Scientist: The target is bacterial endonuclease 3, a DNA repair enzyme. Its site spans helices and loops, and our binder is an 85-residue minibinder.

Target: MTLIEIYETLFKIFGKQHWWPADSQDEVIIGAILTQNTAWQNVEKAIENLKKTNLCSLDKIRNSSQSIIEGLIKPSGFYRQKSLYLKEIASFFKNFDKNNTDTANFRKMLLNVKGIGFETADSILLYVFSRPIFVVDAYTKRLVERKKLFYSLEYNKVQQFFMQNLPHDIELFKEYHALIVKLGKIFCRKKPNCAGCPIKCV

Starting binder: SRRMSLDELMEFAIRLEQLSQRAYERPSARDRREVHRMLREFMRQLRYLKERYERSGEREKRRRLRQLMDIARDFARFYRKVIRR

Colleague: Binder helix 1 lies against target N37, F78 and Y79, while helix 3 reaches target R80, Q81 and F118. All structures and binding outcomes here are computed, not measured.

Scientist: Each mutant faces the best design so far, the reference. Binder E17 touches target G77 and F78, hydrogen-bonding to the latter's backbone. Does E17→L sacrifice binding strength?

Colleague: Yes, predicted strength falls sharply. No reliable pose emerges, perhaps because leucine's side chain cannot hydrogen-bond.

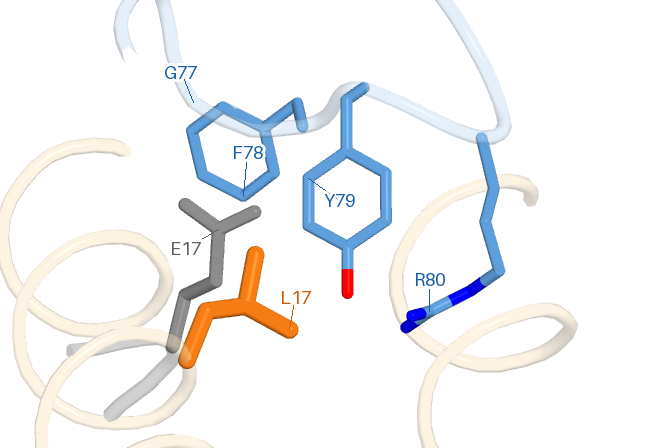
E17→L overlaid on the reference pose, with the old side chain gray, the new orange, and target G77, F78, Y79 and R80 blue. Here and below, any dashes link polar atoms that lie close in one sampled model; the text goes by what most predictions agree on, which may be fewer bonds.

Scientist: Binder R59, in helix 3, hydrogen-bonds to target L111's backbone. How does R59→V affect recognition?

Colleague: Predicted recognition improves greatly, making this the reference. Valine rests against target F118, and binder E60 gains bonds to target K141 and Y155, which probably contribute.

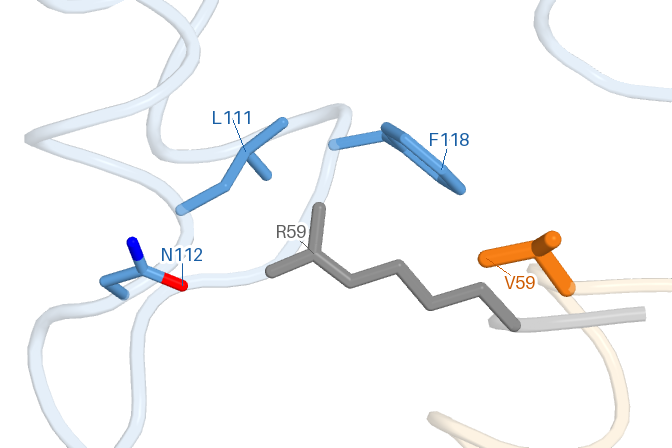
R59→V beside target L111, N112 and F118.

Scientist: Binder E17 bonds to target F78's backbone, and binder D70, in helix 3, pairs with target K114. Is E17→M + D70→P better, worse or a tie?

Colleague: Far worse in the prediction, with no convincing pose. Both polar side chains go, and proline may distort the helix, but the blame cannot be divided.

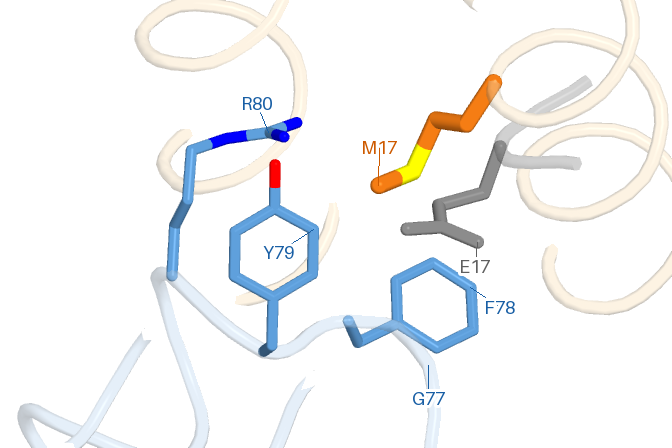
E17→M overlaid on the reference pose, near target G77, F78, Y79 and R80.

Scientist: The binder's own F78, in helix 3, leans on target R80. Does F78→Y help or hurt?

Colleague: It hurts predicted binding badly. Tyrosine still meets R80, but binder Q21 loses target Y79 and binder E25 loses target K74. The added hydroxyl may shift how the binder sits.

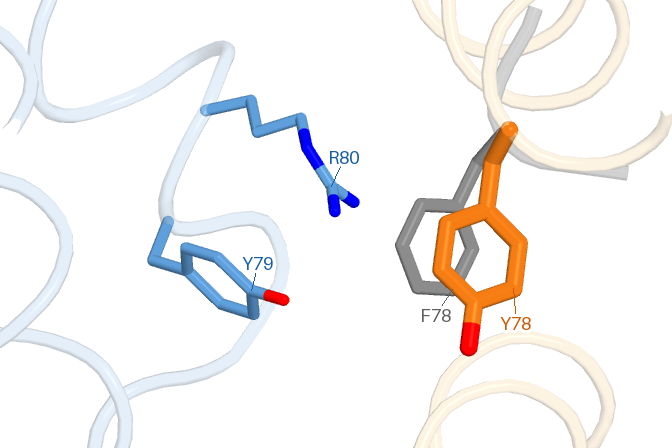
Binder F78→Y beside target Y79 and R80.

Scientist: Binder V59 touches target F118. If we make V59→E, do we lose affinity?

Colleague: No, we gain predicted affinity, and this becomes the reference. Glutamate keeps that contact, while binder R63 loses a hydrogen bond to target I116. The contacts don't explain the gain, though the progression from arginine to valine to glutamate suggests charge matters.

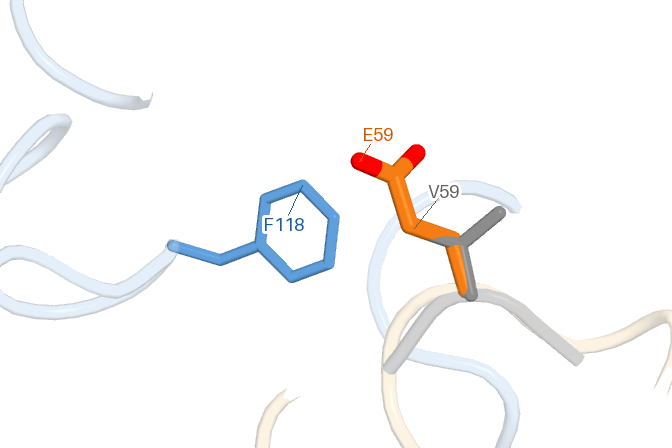
V59→E beside target F118.

Scientist: Binder I71, in helix 3, sits against target F78. Does I71→L sacrifice strength?

Colleague: No, computed strength is about preserved, and the reference stays. Leucine also reaches target Q81, while binder I14 loses target N37, possibly an even trade.

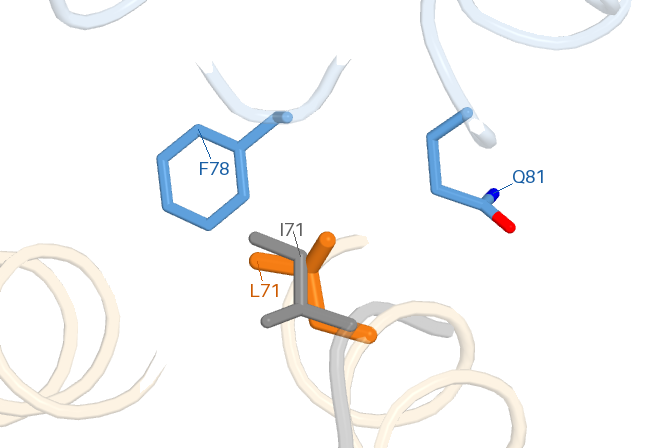
I71→L beside target F78 and Q81.

Scientist: Binder I14, in helix 1, contacts target N37 and F78. I wonder what I14→G does to recognition.

Colleague: Modelled recognition suffers greatly. Glycine only grazes target F78, binder E17 loses its salt bridge to target R80, and binder Q21 stops packing against target Y79. The lost packing apparently goes uncompensated here.

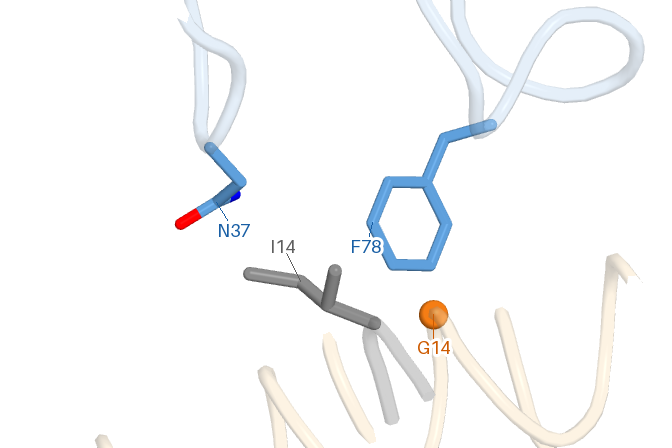
I14→G beside target N37 and F78.

Scientist: Binder E17 engages target F78 and R80. Binder E60, in helix 3, touches target F118 and bonds to K141 and Y155. Would you tag E17→D + E60→L better, worse or tie?

Colleague: Worse, by a wide predicted margin. Aspartate keeps its predecessor's contacts, whereas leucine retains only target F118. That points toward position 60, although neither substitution is isolated.

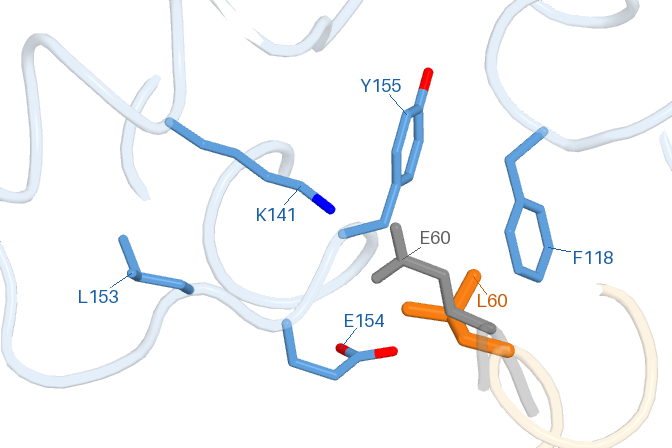
E60→L among target F118, K141, E154 and Y155.

Scientist: Back to binder F78, against target R80: does F78→L help or hurt?

Colleague: It hurts, according to the prediction. Leucine finds no lasting target contact, and binder E17 loses its bridge to R80. A flat ring probably covers arginine better.

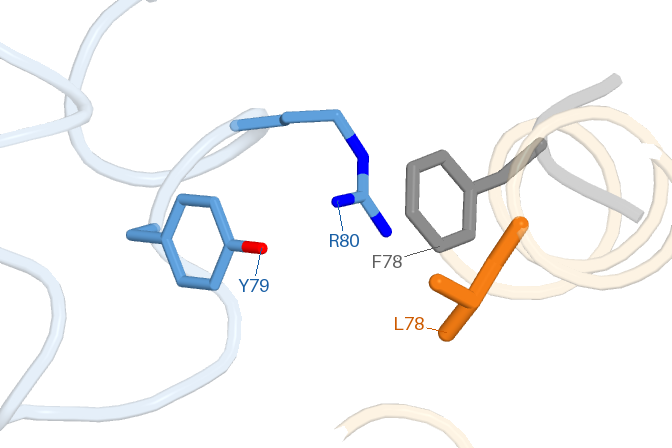
Binder F78→L beside target Y79 and R80.

Scientist: Binder Q21, in helix 1, touches and hydrogen-bonds to target Y79. Do we lose affinity with Q21→W?

Colleague: Yes, expected affinity falls steeply. The binder has no dependable placement, so tryptophan may be too bulky here.

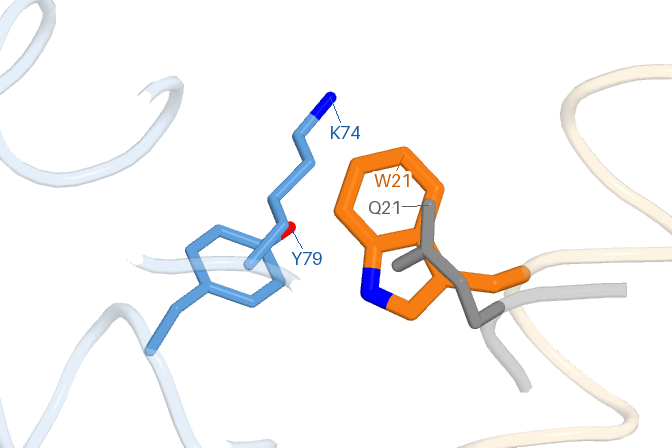
Q21→W beside target K74 and Y79.

Scientist: Binder M10, in helix 1, rests on target N37. Does M10→L sacrifice strength?

Colleague: Yes, much predicted strength is sacrificed. Leucine still touches N37, so the contacts offer little explanation. Perhaps unbranched, flexible methionine fits better.

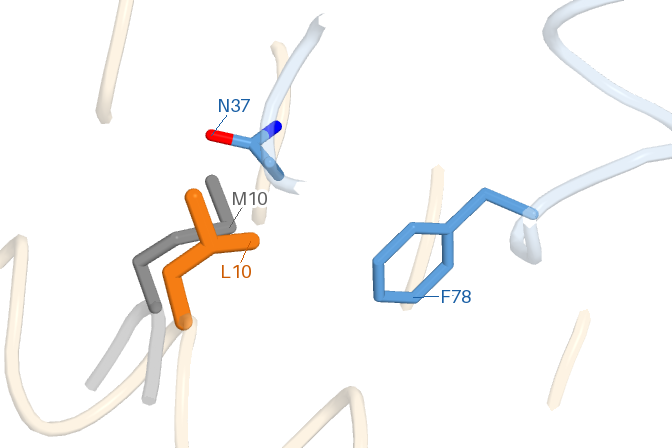
M10→L beside target N37 and F78.

Scientist: Binder I71 meets target F78. Can you help me understand how I71→Y affects recognition?

Colleague: Predicted recognition looks essentially the same, so isoleucine stays. Tyrosine keeps target F78, reaches Q81 and hydrogen-bonds to N37. The cost of stripping water from its hydroxyl may offset those gains.

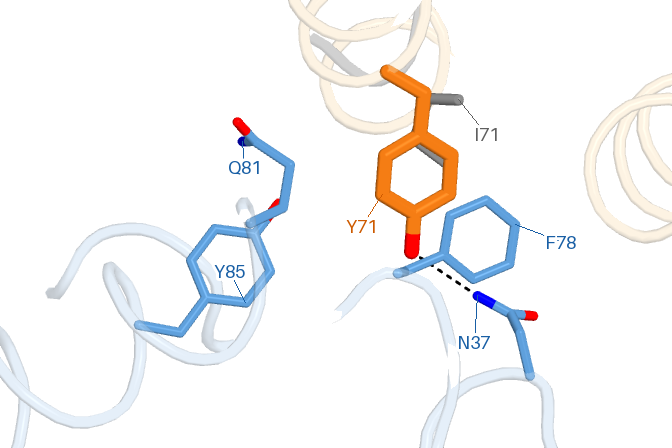
I71→Y among target N37, F78, Q81 and Y85.

Scientist: At that same contact with target F78, is I71→V better, worse or a tie?

Colleague: Worse, as modelled. Valine still touches that ring, but since leucine and tyrosine are tolerated, it may simply fill too little space.

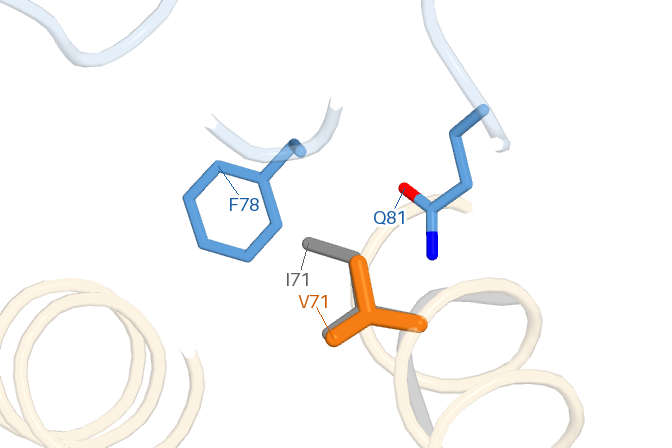
I71→V beside target F78 and Q81.

Scientist: Binder E11, in helix 1, forms a salt bridge with target K190. Does E11→W help or hurt?

Colleague: It hurts computed binding severely, leaving no trustworthy pose. Losing the charge pair, adding bulk, or both could be responsible.

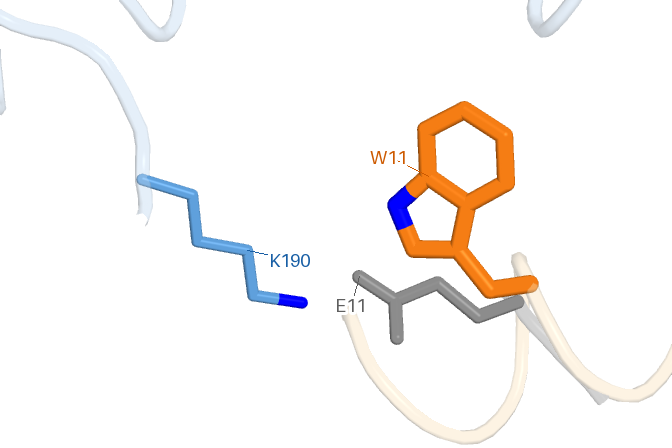
E11→W overlaid on the reference pose, near target K190.

Scientist: Binder E60 pairs with target K141 and bonds to target Y155's backbone. If we make E60→Y, do we lose affinity?

Colleague: Yes, predicted affinity falls. Tyrosine lies against target F118 and Y155 but makes neither polar bond, suggesting that packing cannot replace the carboxylate.

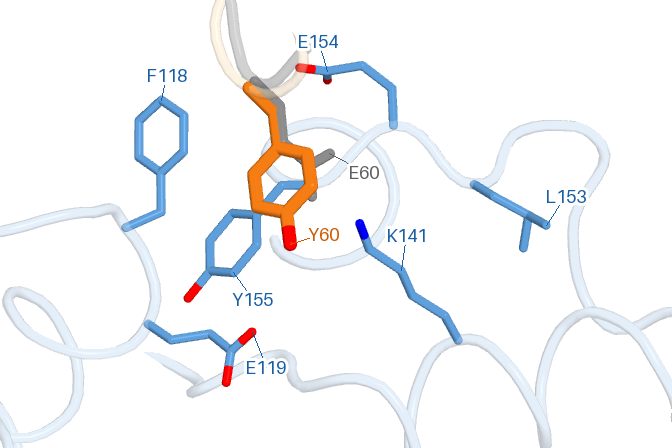
E60→Y among target F118, K141, E154 and Y155.

Scientist: Binder I14 touches target N37 and F78, and binder Q21 bonds to target Y79. Does I14→G + Q21→D sacrifice strength?

Colleague: No, predicted strength improves, and this mutant becomes the reference. Glycine hardly reaches target F78, but aspartate keeps target Y79 and adds a salt bridge to R80, which binder E17 gives up. Because I14→G alone fares far worse, Q21→D accounts for the recovery, plausibly through that bridge. Whether it would help with I14 retained is unknown.

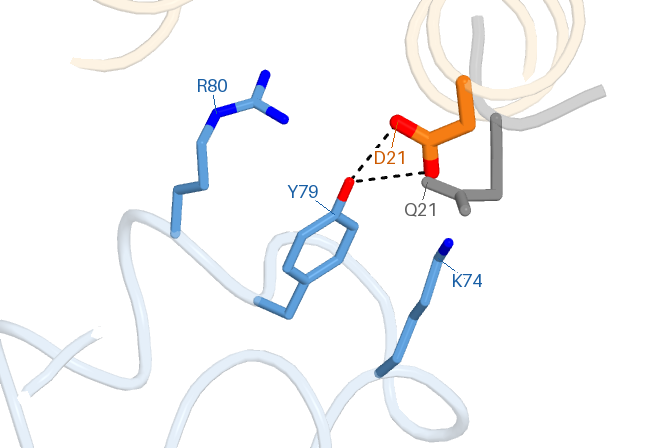
Q21→D beside target K74, Y79 and R80.

Scientist: Which design is best overall?

Colleague: That one, carrying I14→G + Q21→D + R59→E relative to the start. It has a confidently modelled interface and is predicted to bind far better than the starting binder.

Final binder: SRRMSLDELMEFAGRLEQLSDRAYERPSARDRREVHRMLREFMRQLRYLKERYERSGEEEKRRRLRQLMDIARDFARFYRKVIRR

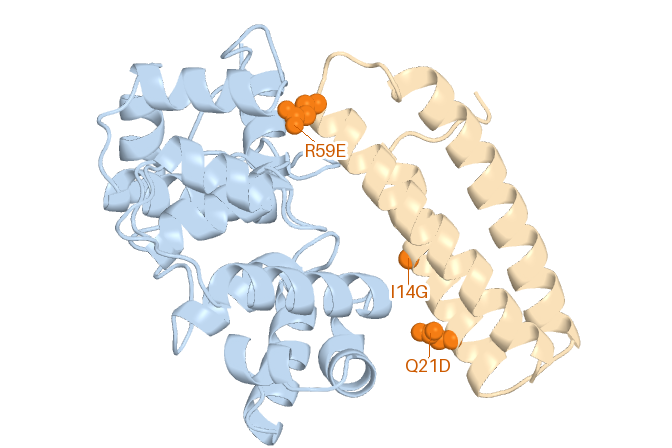
The final complex, with the target pale blue, the binder pale orange and side chains that differ from the start as orange spheres.

Scientist: So what does this target want from a binder?

Colleague: The predictions favor well-placed acidic side chains: binder E11 at target K190, E17 at the backbone of target F78 and Y79, D21 at target Y79 and R80, and E60 at target K141. At binder position 59, beside target F118, glutamate beats valine, which far outranks arginine.

For packing, they favor binder M10 against target N37 and F78, a side chain at least isoleucine's size at binder 71, and phenylalanine at binder 78 against target R80.

On the binder, they disfavor tryptophan at 11 or 21, leucine at 10, 17 or 78, tyrosine at 60 or 78, and glycine at 14 unless D21 accompanies it. Proline in helix 3 is suspect too, though it appears only alongside another substitution.